# Designing a Binder for an Exposed Strand and Its Greasy Surroundings

The target is a DUF7221 family queuine tRNA-ribosyltransferase-like protein from Streptomyces; the sequence used may be one domain of it. The site poses a mixed chemical problem. Its centre is a strand, Arg2 to Thr6, whose backbone can hydrogen-bond to a partner strand. Around it lie nonpolar side chains, including Phe3, Leu5, Val18 and Trp79, with charged Arg2, Glu88 and Arg131 among them. A binder has to satisfy the backbone, cover the greasy surface and avoid stranding charge.

Structures and outcomes alike are computed by a structure prediction model; no assay has measured any of them.

Target sequence: MRFYLTTHKKHWLRETAVPLFLKSEHLAGAVKRLRAIGRYAVDSGGFSELQRHGRWTRTPRQYVEDLRRIWEHVGPYDWAAGQDWMCEDLIIHGGTAGPLTFVGTHLSVAEHHRRTVHNFLELRSMAPELRIIPTLQG

The starting binder is a 73-residue minibinder. Its fourth strand pairs with the target's strand, while its second helix lies over Phe3 and Val18.

Starting binder: SLEDLFKFNTPAEVRRVAREFKRWLRRMLGIEAKEMTPRRMKNGTVLIRFRHKGRWRKYLLRRVEDVAIVTLV

A model of the two together, with the target as the first chain:
């Protein structure tokens, strides 16, 4: 059984063997080289995308390009998350939670499921060599 | 097992989850957690509260297939 710790601090990749779960946007910088000393997995950043924009603004192709760049420059990862459409009430309907403002997707749970499956299948088609995992929707 | 971390109902099961996560924190992060209380949330996640160095901390566990994602809250 394996735990992955989320963090915004990518320098932890060089400092700890604890498995980390890191956003692709923080790892995909073209000029940065961070070699992981431990295991890690890549977060697609879907929560932030849906929170801020109410939709995915990064295409499956763009995400695959990032995932391939990360593999080359940071090193092999255990897996990468798909581009998910979370079904939490704040994600769908919008609102606030502490300092965060959610614009809302204003779509049905069924539509979120359909789009999540569609994105996953597209990602697998484009990058069969990458271990992209669909995340469970609550 | 991973299933047991996300499905617990009895006080004994709650204590087991707390022990397993406390052991993980100590072994992997060097954190000596006290007063650990796991709670199942409506959306299928597990919220774990504990004290460390006099302050309350919260971690959220989310299941992804056969792994758990641990998030500092």
């Amino acid at each position: 059984m394996r735990f992955y710790l989320t963090t915004h601090k990518k320098h932890w990749l060089r400092e700890t063997a604890v498995p980390l779960f890191l956003k692709s946007e923080h790892l995909a910088g073209a000029v940065k080289r961070l070699r992981a000393i431990g295991r890690y997995a890549v977060d697609s950043g879907g929560f932030s995308e849906l929170q801020r924009h109410g939709r995915w603004t990064r295409t499956p192709r763009q995400y695959v390009e990032d995932l391939r760049r990360i593999w080359e420059h940071v090193g092999p990862y255990d897996w990468a998350a798909g581009q998910d459409w979370m079904c939490e009430d704040l994600i769908i309907h919008g609102g606030t939670a502490g300092p965060l403002t959610f614009v809302g997707t204003h779509l049905s749970v069924a539509e979120h499921h359909r789009r999540t499956v569609h994105n996953f299948l597209e990602l697998r088609s484009m990058a069969p060599e990458l271990r992209i995992i669909p995340t469970l929707q609550g | 097992s991973l299933e047991d971390l996300f499905k617990f109902n009895t006080p004994a099961e709650v204590r087991r989850v707390a022990r397993e996560f406390k052991r993980w924190l100590r072994r992997m992060l060097g954190i000596e957690a006290k007063e650990m209380t796991p709670r199942r949330m409506k959306n299928g996640t597990v919220l774990i509260r504990f004290r460390h160095k006099g302050r309350w901390r919260k971690y959220l566990l989310r299941r992804v297939e056969d792994v758990a994602i641990v998030t500092l809250v």

## 1. S1W, W24I, D66Y

With these three edits, the variant is less likely to bind, by the model. In the baseline, Trp24 on helix 2 packs against the target's Phe3, while Ser1 and Asp66, both in loops, make only slight contact with Met1 and Arg2. The variant has no pose reliable enough to show what replaces these contacts. Isoleucine is smaller than tryptophan and lacks its aromatic rings, so lost cover over Phe3 may contribute, but the three edits cannot be separated. The baseline stays.

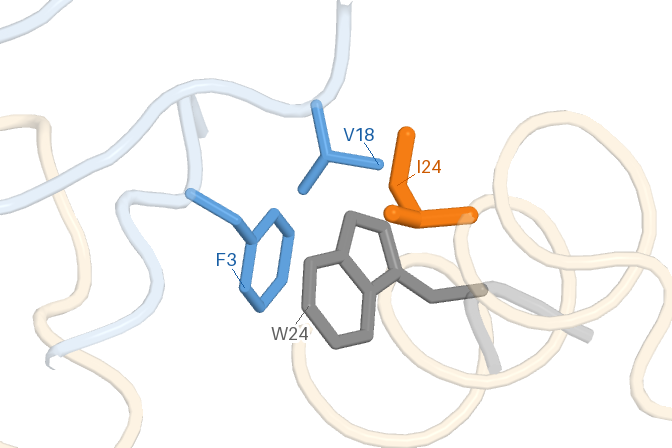
W24I on binder helix 2, near target residues Phe3 and Val18, with the old side chain in gray, the new one in orange and the target's residues in blue. The close-ups each come from a single predicted structure, whose polar contacts are dashed; some don't hold up in repeat predictions, and the text doesn't count them.

## 2. T45S

This single edit on strand 2 makes predicted binding stronger, and the variant becomes the baseline. Neither the old threonine nor the new serine has a steady contact with the target. Elsewhere, the binder's Asp66 now forms a salt bridge with the target's Arg2, a sensible pairing of opposite charges. Whether that accounts for the gain is unclear, since residue 45 itself explains nothing.

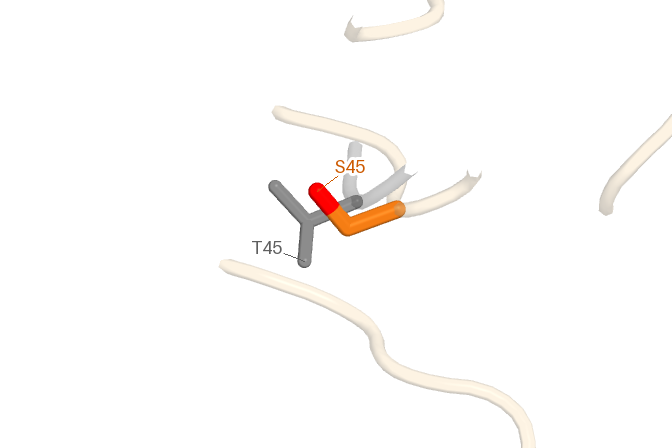
T45S on binder strand 2, with no target residue close enough to be drawn.

## 3. V70Q

The modelled interface deteriorates badly with this one edit, so the baseline is kept. Val70 sits on strand 4, where its side chain packs against Phe3 and Leu5 and its backbone pairs with Tyr4 and Thr6. With glutamine, the model no longer commits to a pose. The likely reason is polarity: glutamine brings an amide into a place where valine meets nonpolar neighbours.

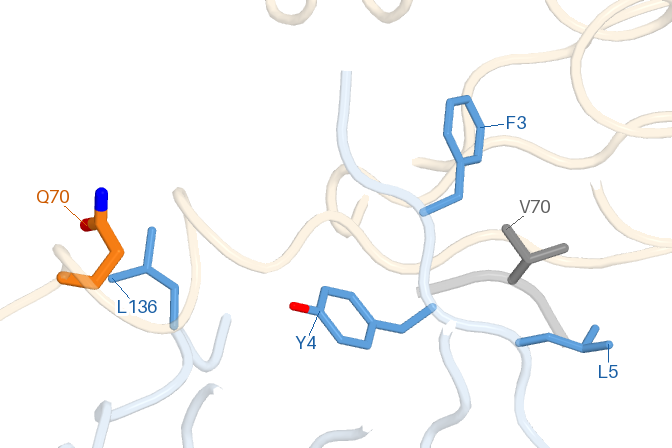
V70Q on binder strand 4, laid onto the earlier design's pose, with target residues Phe3, Tyr4, Leu5 and Leu136.

## 4. D66F, I69L, V70E

Together, these edits leave the variant less likely to bind, by the model, and none is carried forward. In the baseline, Asp66 bridges to Arg2, Ile69 packs on Tyr4, Phe21 and Trp79, and Val70 holds its place beside Phe3 and Leu5. In the variant the binder adopts a different pose, and all three positions lose steady contact with the target. Glutamate's charge is a poor match for Val70's greasy surroundings, which may help explain the shift, though the other edits could share the blame.

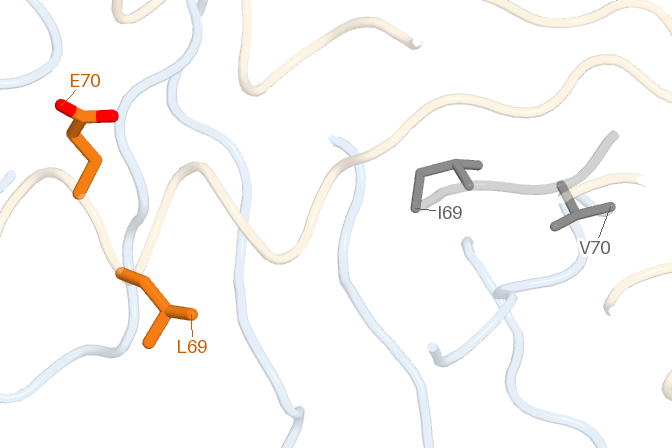
I69L and V70E on binder strand 4, with the old binder laid onto the new pose and no target residue close enough to be drawn.

## 5. R62K

Predicted binding is essentially unchanged by this edit, and the baseline keeps its arginine. Arg62, on strand 3, only brushes the target's Phe21. Lysine instead forms a salt bridge with Glu88. Both side chains carry a positive charge, which may be why the exchange is tolerated; the new bridge brings no visible benefit here.

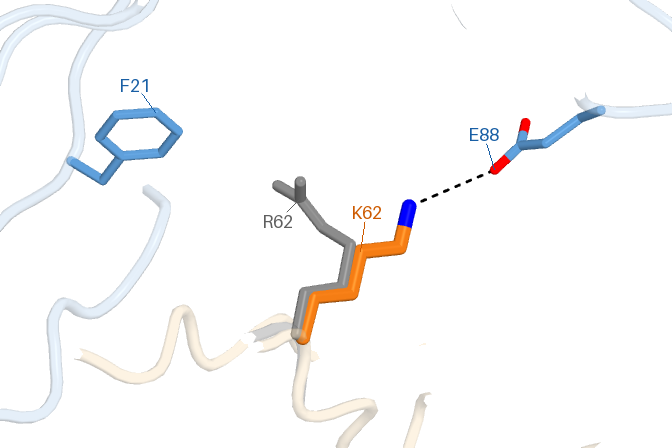
R62K on binder strand 3, near target residues Phe21 and Glu88.

## 6. E20L

Here the modelled interface deteriorates, and the edit is dropped. Glu20, on helix 2, has a slight contact with Met1; leucine has no steady one. Leu2 of the binder picks up packing on Met1, but the salt bridge between the binder's Asp66 and the target's Arg2 disappears. Leucine's nonpolar character does not secure a contact at this position, though the contacts do not settle why the prediction falls.

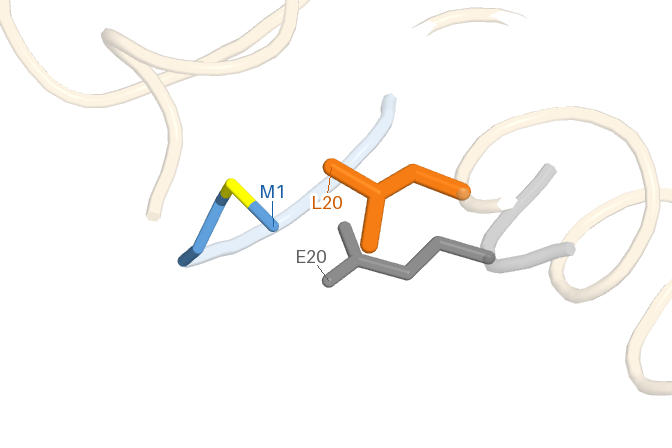
E20L on binder helix 2, near target residue Met1.

## 7. A68G, I69L, V70M

By the model, this variant is far less likely to bind, and the baseline stands. All three edits fall on strand 4. Ala68 pairs through its backbone with Arg2 and Tyr4, Ile69 packs on Tyr4, Phe21 and Trp79, and Val70 both pairs and packs. The variant yields no dependable pose. Leucine and methionine are still nonpolar, so polarity does not explain the loss at 69 and 70, and the combination hides which edit matters most.

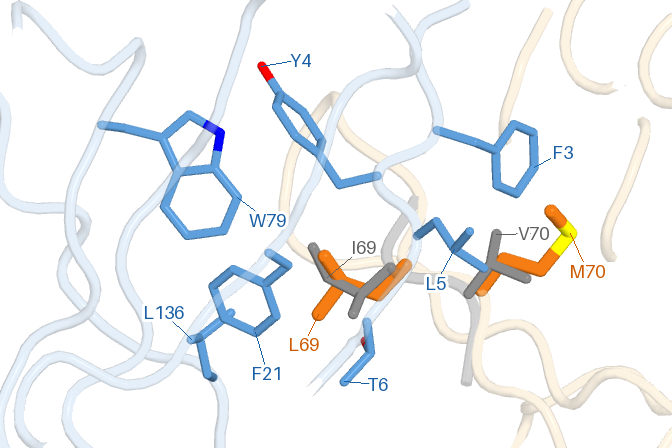
V70M and I69L on binder strand 4, with target residues Phe3, Tyr4, Leu5, Thr6, Phe21, Trp79 and Leu136.

## 8. N9R, R62K, V67S

Predicted binding is far stronger with these edits, and all three enter the baseline. Residue 9, in a loop, has no steady target contact before or after. Lys62 has none either, so the earlier bridge to Glu88 does not return. On strand 4, Val67 packs on Arg2, Tyr4 and Trp79, whereas Ser67 keeps only Tyr4. Val64 gains packing on Ile133, while Asp66 loses its salt bridge with Arg2 and Ile69 its contact with Tyr4. Serine is smaller and more polar than valine, which may suit a position beside Arg2 and Tyr4, but the contact list alone does not explain so large a gain.

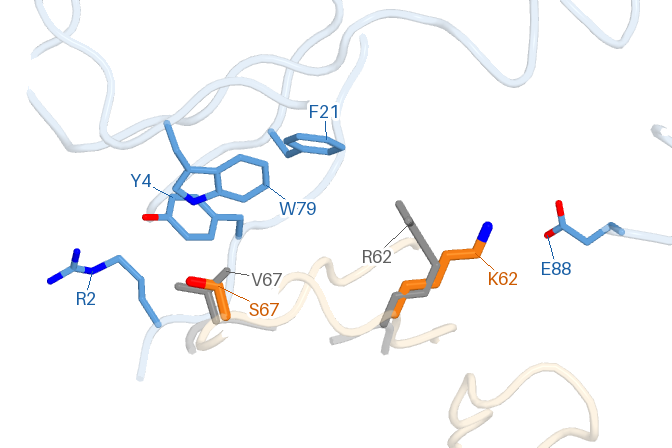
V67S and R62K on binder strands 4 and 3, with target residues Arg2, Tyr4, Phe21, Trp79 and Glu88.

## 9. M28P, E65R, V70I

The modelled interface becomes far worse, so the baseline is unchanged. Ile70 retains the packing on Phe3 and Leu5 and the backbone pairing with Tyr4 and Thr6. Arg65, in a loop, still packs on Ile133, as Glu65 does. The clearest local loss is on helix 2, where Met28 packs on Val18 but Pro28 hardly reaches it. Proline fits poorly within a helix, making M28P a plausible culprit, though not an isolated one.

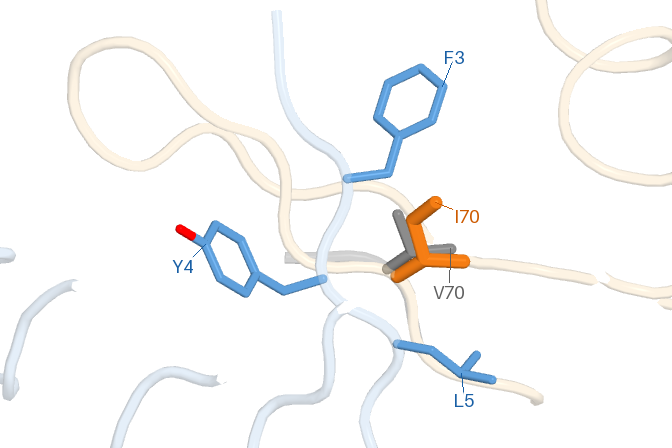
V70I on binder strand 4, with target residues Phe3, Tyr4 and Leu5.

## 10. E13D

With this edit, the variant is more likely to bind, by the model, and it becomes the baseline. Residue 13, on helix 2, has no steady target contact as either glutamate or aspartate. The changes appear elsewhere: Phe6 gains packing on Pro134 and Thr135, and Phe8 on Met1, while Leu2 loses Met1, Leu5 loses Phe3 and Leu29 loses Leu5. Aspartate keeps the negative charge on a shorter side chain; how that leads to the rearrangement is not evident.

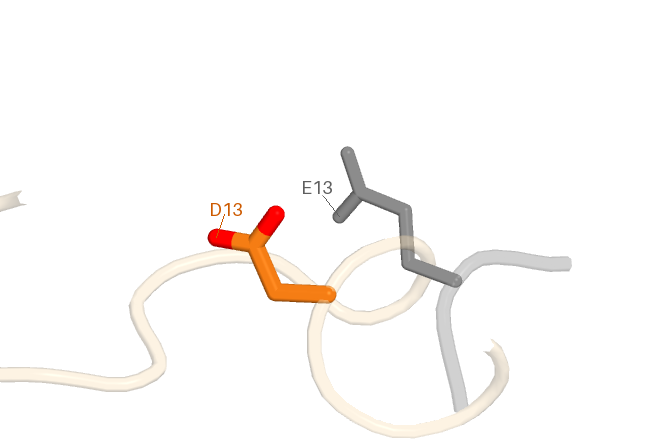
E13D on binder helix 2, with the old binder laid onto the new pose and no target residue close enough to be drawn.

## 11. F6L

Predicted binding holds about level, and phenylalanine stays in the baseline. Phe6, on helix 1, packs on Ile133, Pro134, Thr135 and Leu136. Leucine loses only the Ile133 contact. Both side chains are nonpolar, which is probably enough for this stretch of the target.

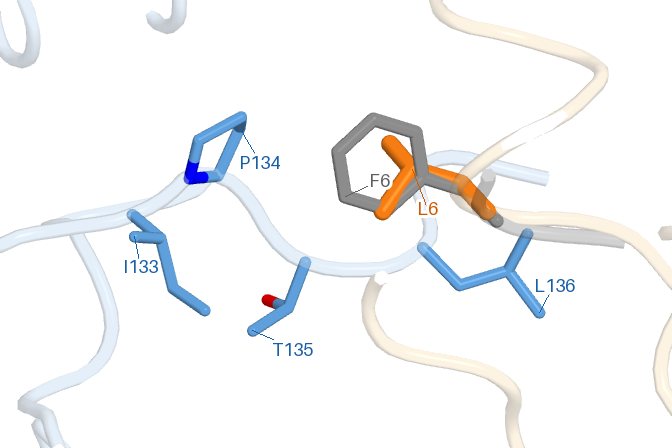
F6L on binder helix 1, with target residues Ile133, Pro134, Thr135 and Leu136.

## 12. E20M

The model sees little difference with this edit, and the baseline keeps Glu20. In the current pose, Glu20's side chain hydrogen-bonds to the backbone of Met1 and also packs on Phe3. Methionine gives up the hydrogen bond but packs on both residues. Nonpolar contact may compensate for the lost polar one.

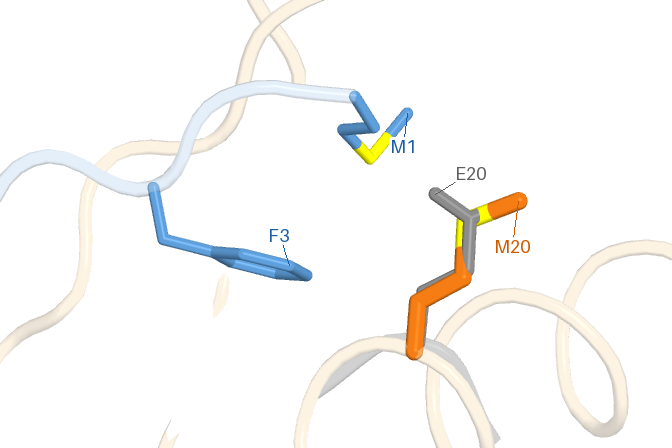
E20M on binder helix 2, with target residues Met1 and Phe3.

## 13. F8M

This variant has weaker predicted binding, and Phe8 remains. In its loop, Phe8 packs on Met1; methionine makes no steady contact. Nearby contacts reshuffle: Val17 moves from Phe3 to Met1, Lys62 reaches Gln137 and Arg63 packs on Met1. Methionine is nonpolar too, so the missing aromatic ring may be what counts.

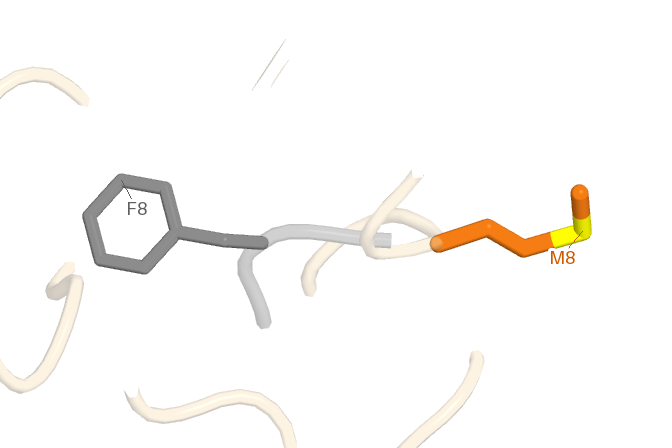
F8M in a binder loop, with the old binder laid onto the new pose and no target residue close enough to be drawn.

## 14. E20K

Swapping the charge at this position leaves the modelled interface about as good as before, and the baseline is retained. Lys20 loses Glu20's hydrogen bond to the backbone of Met1 but still packs on Phe3. That remaining contact may be sufficient, suggesting that neither the negative charge nor the hydrogen bond is essential.

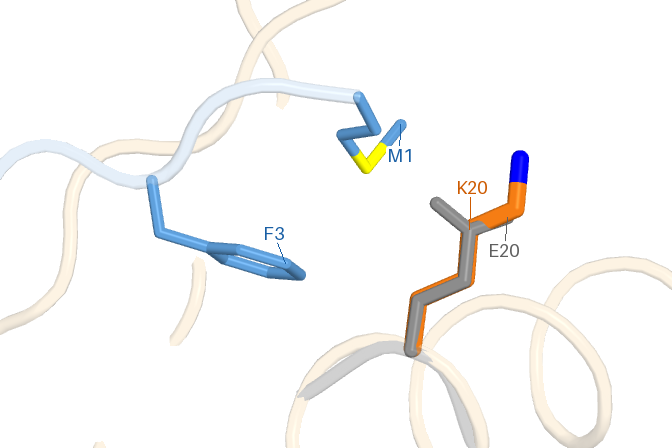
E20K on binder helix 2, with target residues Met1 and Phe3.

## 15. M28I, V70K, T71E

The combination is far less likely to bind, by the model, and is set aside. In the baseline, Met28 packs on Val18, Val70 packs on Phe3, Tyr4 and Leu5 while pairing with the strand, and Thr71 hydrogen-bonds to Thr6 and packs on it. The variant's pose is different, and all three positions lose steady target contact. Lysine's charge is a poor fit for Val70's nonpolar setting, although the three effects remain entangled.

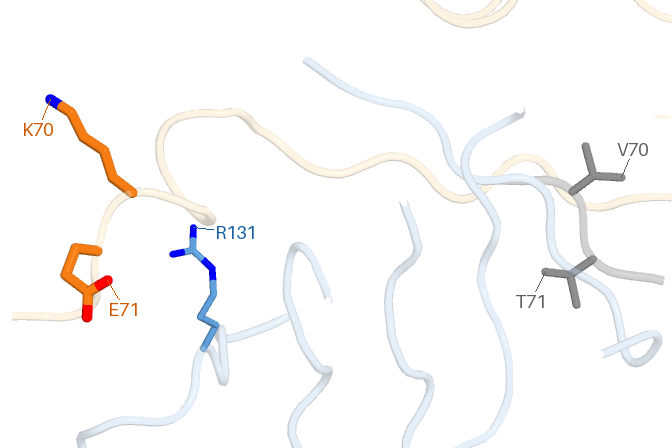
V70K and T71E on binder strand 4, with the old binder laid onto the new pose and target residue Arg131 drawn.

## 16. V17Y, M28F, A68W

Predicted binding is much weaker, and the baseline does not move. On helix 2, Tyr17 packs on Met1 in place of Val17's Phe3, while Phe28 keeps Met28's contact with Val18 and adds Pro19. On strand 4, Trp68 preserves Ala68's backbone pairing and packs on Met1 and Phe3. Yet Phe8 loses Met1, and Glu20 loses its hydrogen bond there. Tryptophan is much bulkier than alanine and may crowd this area, but no edit is tested alone.

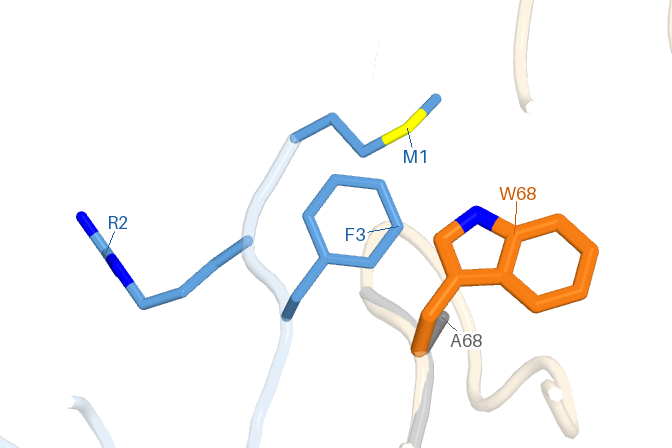
A68W on binder strand 4, with target residues Met1, Arg2 and Phe3.

## 17. F21Y, L29V, V70M

The modelled interface deteriorates sharply, and none of these edits is kept. On helix 2, Tyr21 still packs on Phe3 as Phe21 does, but Val29 hardly touches Val18, where Leu29 packs. Met70 keeps the strand pairing and most of Val70's packing, losing Tyr4. Leu5 gains Phe3, while Phe6 loses Pro134 and Thr135 and Phe8 loses Met1. Valine's smaller size may explain the thinner contact at Val18, but not necessarily the whole decline.

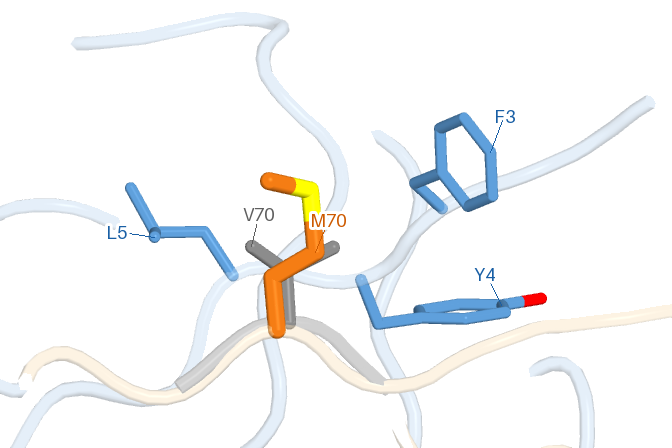
V70M on binder strand 4, with target residues Phe3, Tyr4 and Leu5.

## The overall best design

The best design is the baseline from E13D, which combines T45S, N9R, R62K, V67S and E13D. It is far more likely to bind than the starting design, by the model, which is also confident in the interface it predicts.

Final binder: SLEDLFKFRTPADVRRVAREFKRWLRRMLGIEAKEMTPRRMKNGSVLIRFRHKGRWRKYLLKRVEDSAIVTLV

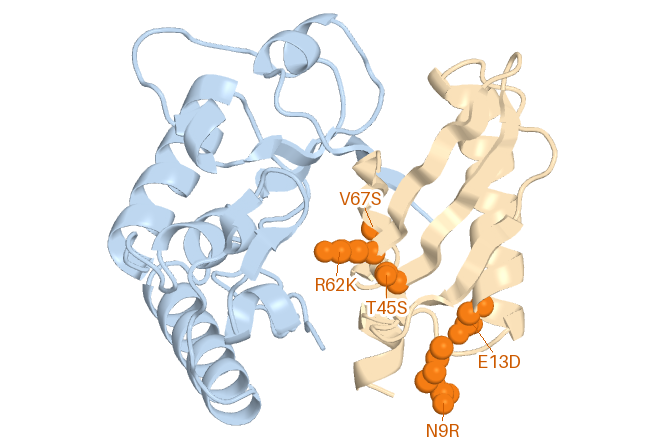
The whole final complex, with the target in pale blue, the binder in pale orange and the side chains that differ from the start as orange spheres.

## What this target wants from a binder

The predictions favor a binder strand that pairs with the target's Arg2 to Thr6. Position 70 carries much of this interface and favors a compact, nonpolar side chain. Glutamine alone is strongly unfavorable there, and the variants with glutamate or lysine agree; isoleucine and methionine keep most contacts but appear only in losing combinations, so their own effects remain open. Next to it, small Ala68, nonpolar Ile69 and Thr71 are sensible to preserve, though their replacements are never tested alone. Serine at 67 belongs to a much improved combination, without proof that it drives the gain.

On helix 2, Trp24, Met28 and Leu29 provide nonpolar cover for Phe3 and Val18. Keeping them is prudent, and proline at 28 looks especially risky, although every test there is a combination. Position 20 is more forgiving: glutamate, methionine and lysine score alike in the later baseline, while leucine does worse in an earlier one. At the other edge, position 6 accepts phenylalanine or leucine against Ile133 to Leu136, whereas position 8 favors phenylalanine over methionine beside Met1.

Charge needs restraint. A salt bridge to Arg2 or Glu88 can form, but neither is required for a better prediction. Finally, T45S and E13D improve the prediction without touching the target, so positions away from the interface deserve attention even when contacts cannot explain their effect.